Minibinder variants against UPF0250 protein M5M_07085

The site on UPF0250 protein M5M_07085, from Gammaproteobacteria, posed a mixed chemical problem: a binder had to cover nonpolar side chains and an exposed strand edge while accommodating the charged residues around them.

Target sequence: MSNQEPPKIEFPCENYPVKIMGDAGDELHALVVEVMERHVDGFHTGLISVRDSSKGRFQSLTVMITATGEDQLQAIFQDLKKNPVVRMVL

Starting 72-residue minibinder: QKYYRDKEIYGYKEDPFMAFMVGLVRDSADEAREFLDALLEMAKEERRDPIYYRAVRALIRIMKRIVRELEQ

Here is the predicted structure of the unmutated complex.
């Protein structure tokens, strides 16, 4: 039996970190807020932490949510990927 | 840029917990290096995202290739 298999996520999963990297600026932040308000009950901007890349071209946002299911996470990822300011979502 | 996005979109449909990369950073080696370094910094926190580690490693591998190609 392999002990390298990833652990199963049980939902609801509290303190789930959605990680977004994209072009630095107000458009990225506004998009993330809009998407999270649509899909995450109890969302507020205090759940976002931001880190700038070394020369400021990109920003990494981590949003702490309670993940309620695979369908919710998929909907969040699909909405974020629609805007090219987003370069990556985990 | 659309061509590269379509070709390099990492498959969220094949693994519902996997990351995807929407747009490649290919404008210059310096810009691509900056994005790679930011991705490596983000990956240091993988302890709180145990099922997506494989996706992060794949994205890092892709960006390392891009940086290498641009620096040649």
């Amino acid at each position: 039996m392999s002990n390298q298999e990833p652990p199963k996520i049980e939902f609801p999963c509290e303190n789930y970190p959605v990680k977004i990297m994209g072009d630095a600026g107000d458009e990225l932040h506004a998009l993330v807020v809009e998407v999270m308000e649509r899909h995450v009950d109890g969302f507020h901007t205090g759940l976002i932490s931001v880190r700038d890349s070394s020369k400021g071209r990109f920003q990494s946002l981590t949003v702490m949510i309670t993940a309620t299911g695979e369908d919710q996470l998929q909907a969040i990822f699909q909405d974020l990927k629609k805007n090219p300011v987003v370069r990556m979502v985990l | 840029q659309k061509y590269y996005r379509d070709k390099e979109i990492y498959g969220y449909k094949e693994d519902p917990f996997m990351a995807f990369m929407v747009g490649l950073v290919r404008d210059s080696a310096d810009e691509a290096r900056e994005f790679l370094d930011a991705l490596l910094e983000m990956a240091k926190e993988e302890r709180r995202d145990p099922i997506y580690y494989r996706a992060v490693r794949a994205l890092i591998r892709i960006m390392k290739r891009i940086v290498r190609e641009l620096e040649q």

All structures and outcomes here came from computational prediction, and none was measured in an assay. Each round made replacements in the incumbent, the best binder up to that point.

Round 1 tried R48->K in a binder loop, where the arginine only grazed target P17. The resulting binder was predicted to be about as tight as the incumbent, which stayed. The lysine made no lasting contact, so this swap of positive charges probably lay too far out to matter.

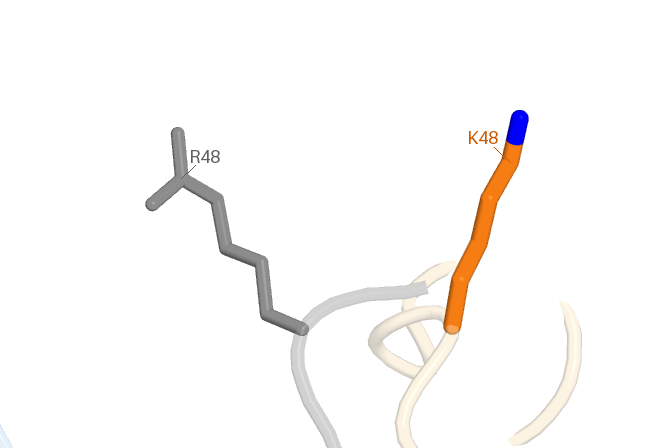
R48->K, with the old side chain gray and the new one orange; target residues, blue in other close-ups, were too distant to draw. Each close-up shows one of several predicted models, with close polar atoms joined by dashes; the text follows the consensus of the predictions, so the two can differ.

Round 2 made E34->Y/D49->Q. In the first helix, E34 hydrogen-bonded to target S53 and the backbone of K55, G56 and R57, and formed a salt bridge with R57; loop residue D49 brushed target Y16. Predicted binding moved downward. The binder took a different pose, with Y34 against target M21, D52 and S53 and Q49 unengaged. Losing the carboxylate that held the target loop was the likely cause, though neither replacement was tested alone.

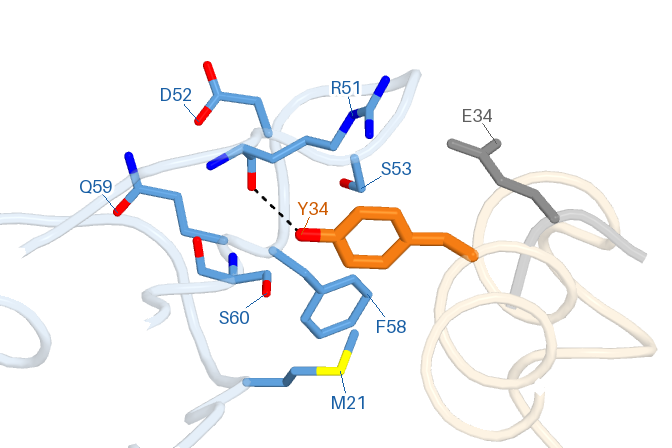
E34->Y among target M21, R51, D52, S53 and S60.

Round 3 put D30->W/F35->W into the first helix. D30 had formed salt bridges with target K55 and R57, while F35 lay against target M21, F58 and R87. In short, the prediction was far worse. The variant could not be placed reliably, leaving lost charge pairing and excess bulk as possible reasons.

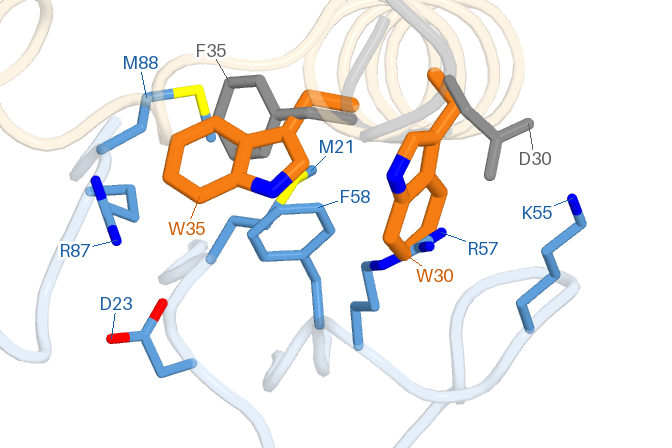
D30->W/F35->W with target M21, K55, R57, F58 and R87.

Round 4 tested F35->V/D49->E, shrinking that same phenylalanine and lengthening the acid near target Y16. This binder was modelled as looser than the incumbent. The pose shifted, V35 kept target M21 and F58 but lost R87, and E49 found no steady partner. Valine was plausibly too short to fill the ring's place.

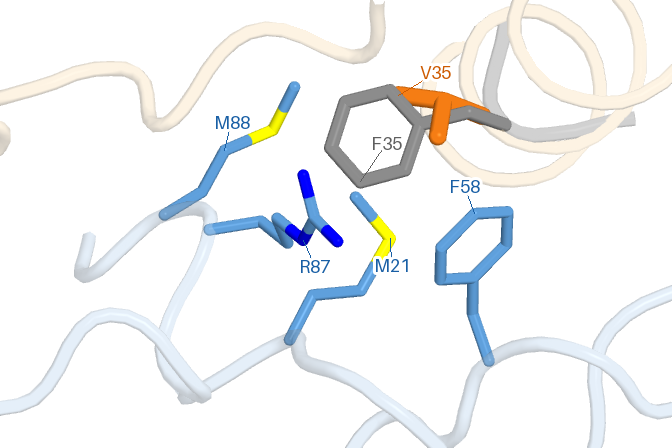
F35->V beside target M21, F58, R87 and M88.

Round 5 took D30->W alone, removing the acid that paired with target K55 and R57. The direction of predicted binding was steeply downward. Again no reliable pose emerged. This replacement was thus enough for a loss like that of round 3, probably because an indole could not supply the negative charge that suited the basic loop.

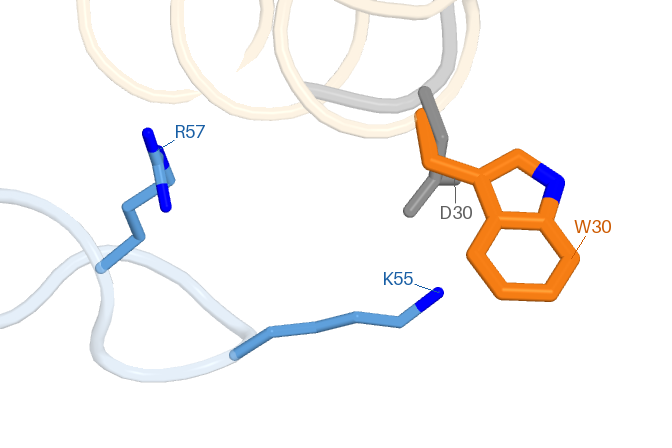
D30->W beside target K55 and R57.

Round 6 combined F20->L/Y52->R. On the second strand, F20 rested on target F77, K81 and V89 and shared a backbone hydrogen bond with V89; in the second helix, Y52 hydrogen-bonded to target Y16. Put briefly, the prediction was far better, and the variant became the incumbent. R52 hydrogen-bonded to the backbone of target P17 and lay against P17 and L90, whereas L20 only skimmed target R87, M88 and V89. Arginine, with its long reach and hydrogen-bond donors, seemed the likelier contributor, but this round did not separate the two.

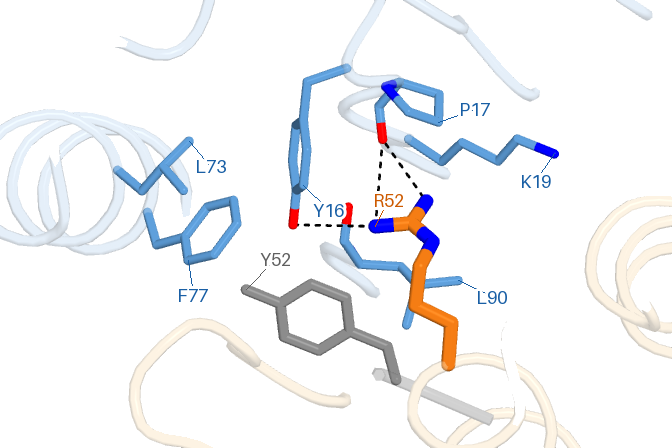
Y52->R near target Y16, P17, K19 and L90.

Round 7 introduced I9->E/D15->G in the binder's first strand and the following loop, where neither old residue had a steady target contact. The result was a tighter predicted binder, and both replacements were carried forward. E9 formed a salt bridge with target K81, and G15 grazed target E70. Binder K13 also paired with target E70, and binder P16 settled against target I9. The added charge pairs and a more accommodating glycine loop may both have helped.

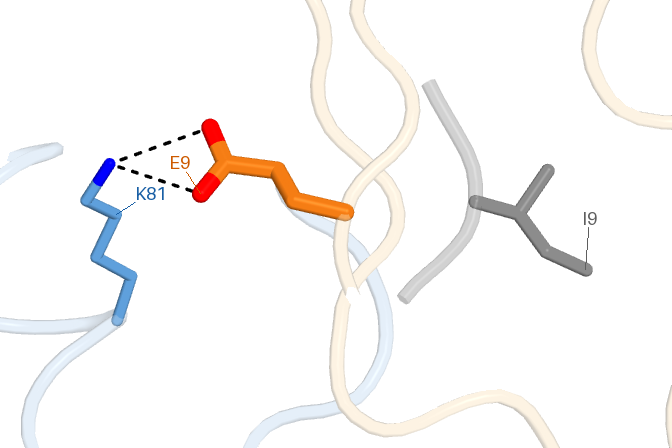
Binder I9->E beside target K81.

Round 8 made L20->F, restoring the starting residue. In this incumbent, L20 touched target F77 and K81 and held the backbone bond to V89. Predicted binding went upward, and the variant took over. F20 kept those contacts and also pressed against target V86 and V89, suggesting that the broad ring filled the patch more fully. This also pointed to Y52->R as the source of the gain in round 6.

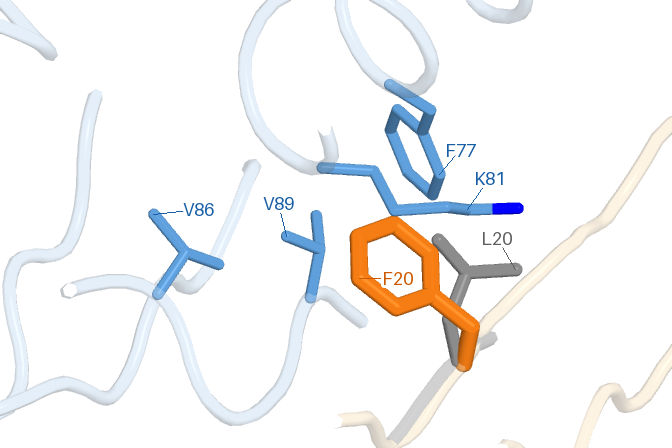
L20->F among target F77, K81, V86 and V89.

Round 9 tried K13->R/M42->V. First-strand K13 had paired with target E70, and first-helix M42 had covered target K19, M88 and L90. In a word, the prediction was neutral, and the incumbent stayed. R13 lost the salt bridge and V42 made only glancing contacts, while binder L39 gained target M21. The contacts did not clearly explain why these losses cost so little.

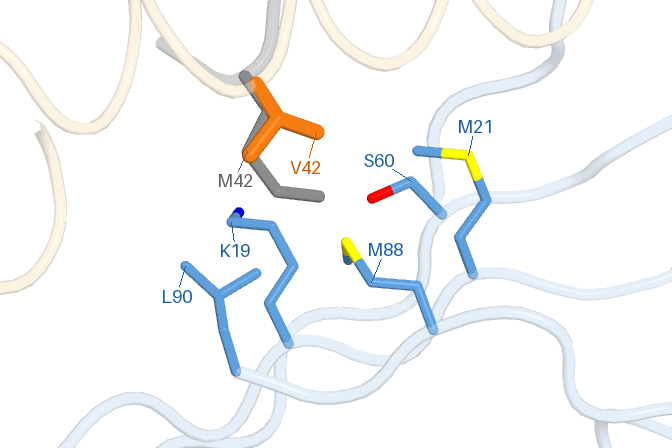
M42->V near target K19, M21, M88 and L90.

Round 10 made F20->M/F35->P, replacing the ring on target F77, K81, V86 and V89 and the ring on target M21, F58 and R87. The binder was predicted to be far looser than the incumbent. M20 lost target V86, and P35 retained only F58. Proline lacks the backbone NH that a helix uses, so distortion may have compounded the thinner packing.

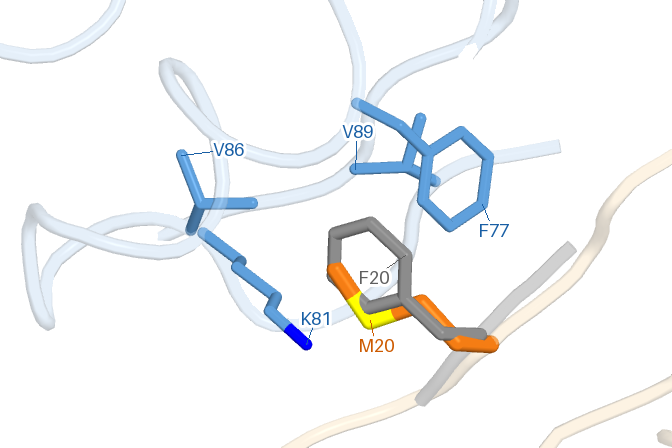
F20->M among target F77, K81, V86 and V89.

Round 11 tested P16->L/E34->W. Loop residue P16 had rested on target I9, F11 and E70, and E34 had held the target loop from S53 to R57. Computed binding headed downward. In a different pose, L16 had no steady contact and W34 lay against target residues including M21, D52 and F58. As with tyrosine, an aromatic at position 34 apparently could not replace the glutamate's polar network, though losing the proline may also have mattered.

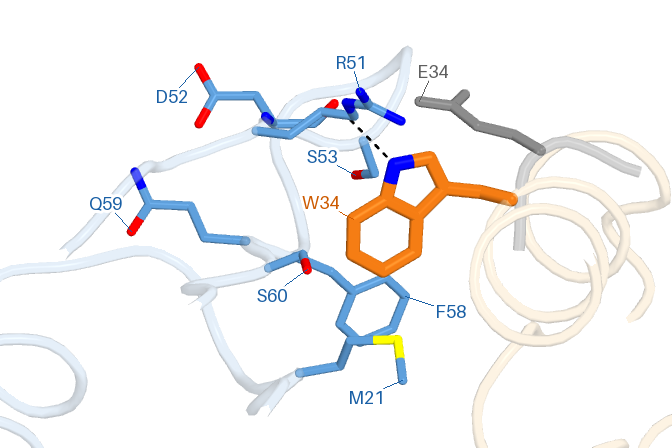
E34->W among target M21, D52, S53, F58 and S60.

Round 12 placed F17->M/A19->K on the second strand, where F17 touched target I9 and L90, and A19 also touched L90. Summed up, the prediction was far worse. M17 met target I9, Y16 and L73, the new lysine lay against target F77, and binder K13 lost its salt bridge. Both positions had left L90, and a long charged chain probably suited this nonpolar patch poorly.

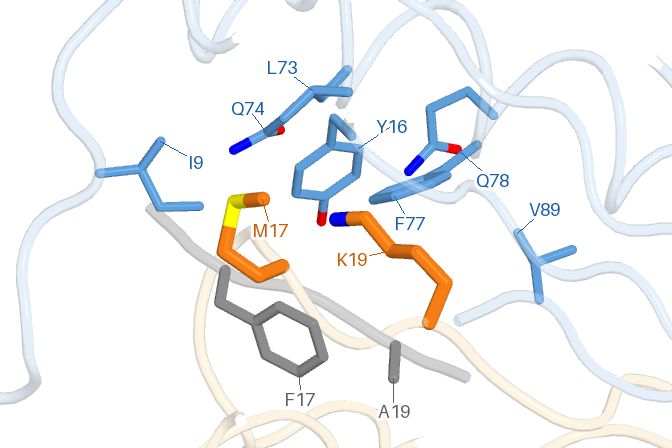
F17->M/A19->K with target I9, Y16, L73 and F77.

Round 13 paired A19->T/E31->T, changing the alanine on target L90 and a first-helix glutamate resting on target R57. The variant came out as a looser predicted binder than the incumbent. Yet T19 kept L90 and hydrogen-bonded to the backbone of target V89, while T31 touched target R57 and F58. These contacts did not account for the decline.

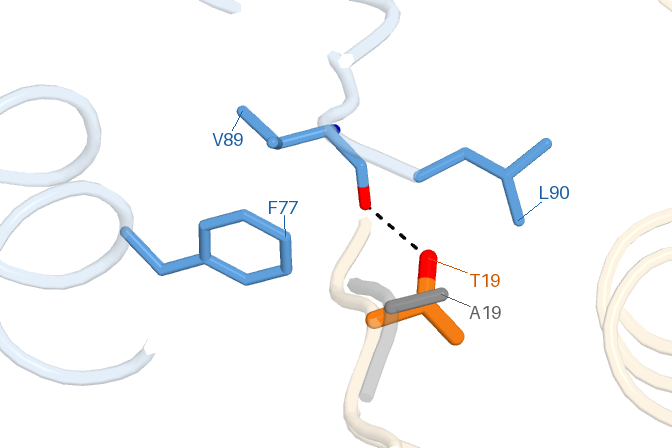
A19->T beside target F77, V89 and L90.

Round 14 tried A19->V/R54->V, at the same alanine on target L90 and a second-helix arginine that grazed target P7. Predicted binding fell sharply. V19 still touched L90 and V54 had no steady partner, but binder F17 lost target L90, F20 lost target V86, and K13 lost target E70. A larger residue at position 19 may have unsettled the strand, consistent with the lysine and threonine variants, although none was tested alone.

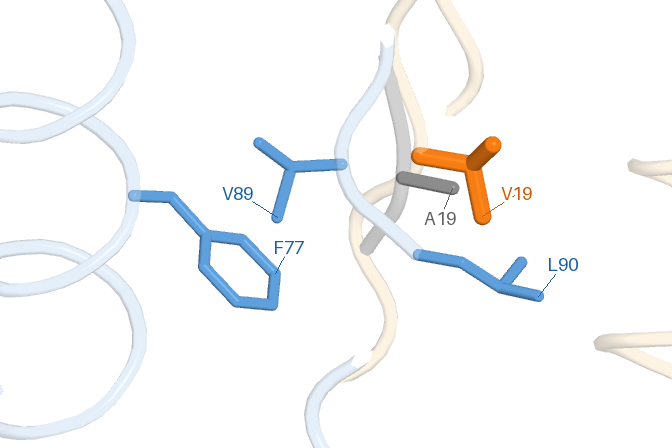
A19->V beside target F77, V89 and L90.

Round 15 made E34->H/F35->I, changing the helix neighbours that held the target's basic loop and its M21, F58 and R87 patch. The computed verdict, briefly, was far worse. No dependable pose was available to inspect; removing the carboxylate and the ring together presumably deprived the helix of adjacent anchors.

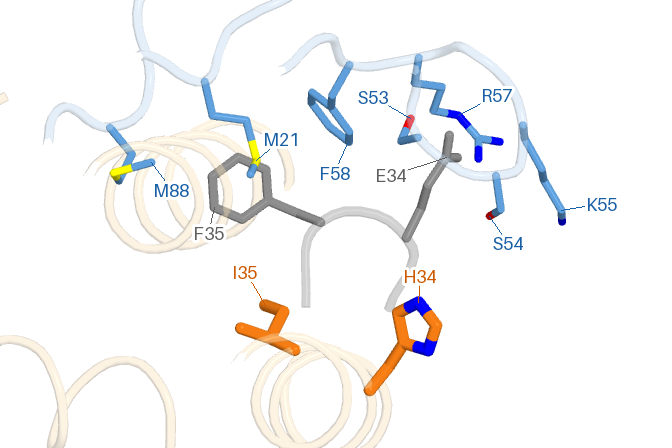
E34->H/F35->I with target M21, S53, K55, R57 and F58.

Round 16 tested F20->Q alone, at the ring covering target F77, K81, V86 and V89. The binder was expected to hold more loosely than the incumbent. Q20 kept the backbone bond to target V89 and hydrogen-bonded to K81, but gave up the packing against F77, V86 and V89. The polar bond seemingly did not repay the lost nonpolar contact.

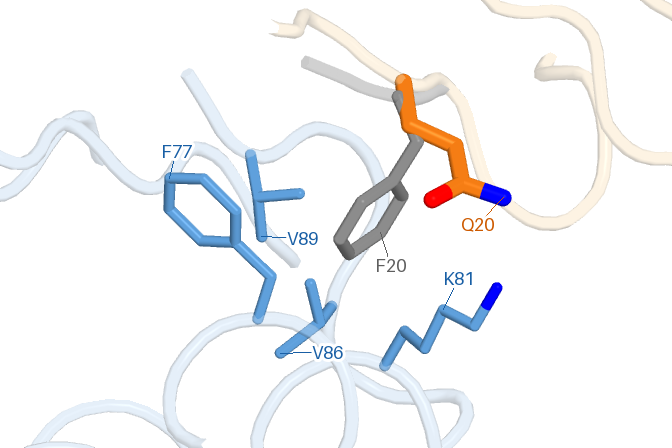
F20->Q among target F77, K81, V86 and V89.

The best design overall was the incumbent from round 8, which differed from the start by I9->E/D15->G/Y52->R and was predicted to bind far better.

Final sequence: QKYYRDKEEYGYKEGPFMAFMVGLVRDSADEAREFLDALLEMAKEERRDPIRYRAVRALIRIMKRIVRELEQ

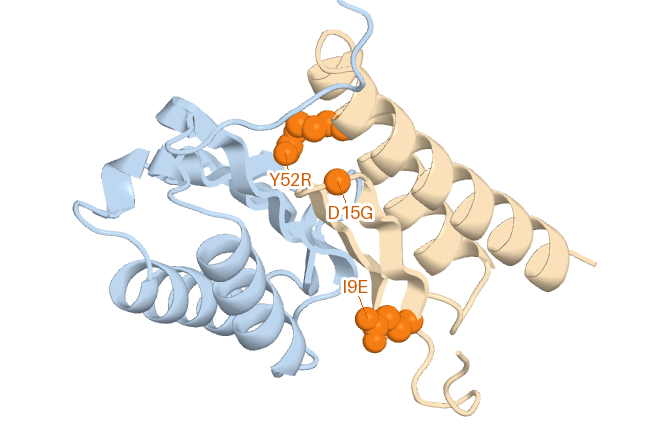
The final complex, with the target pale blue, the binder pale orange and the side chains that differed from the start as orange spheres.

The predictions favored a binder strand paired through its backbone with target R87 and V89, carrying phenylalanine at position 20 and, less certainly, F17 and a small A19 against target L90. On the first helix they favored acids at 30 and 34 facing target K55 and R57, and phenylalanine at 35 over target M21, F58 and R87. Arginine at 52, reaching the target P17 backbone, was also preferred, as was glutamate at 9 near target K81 together with glycine at 15. Binder positions 13, 42 and 48 tolerated the replacements tried. The predictions argued most directly against tryptophan at 30 and leucine or glutamine at 20. From paired replacements only, they also disfavored aromatics at 34, larger side chains at 19 and giving up the phenylalanine at 35.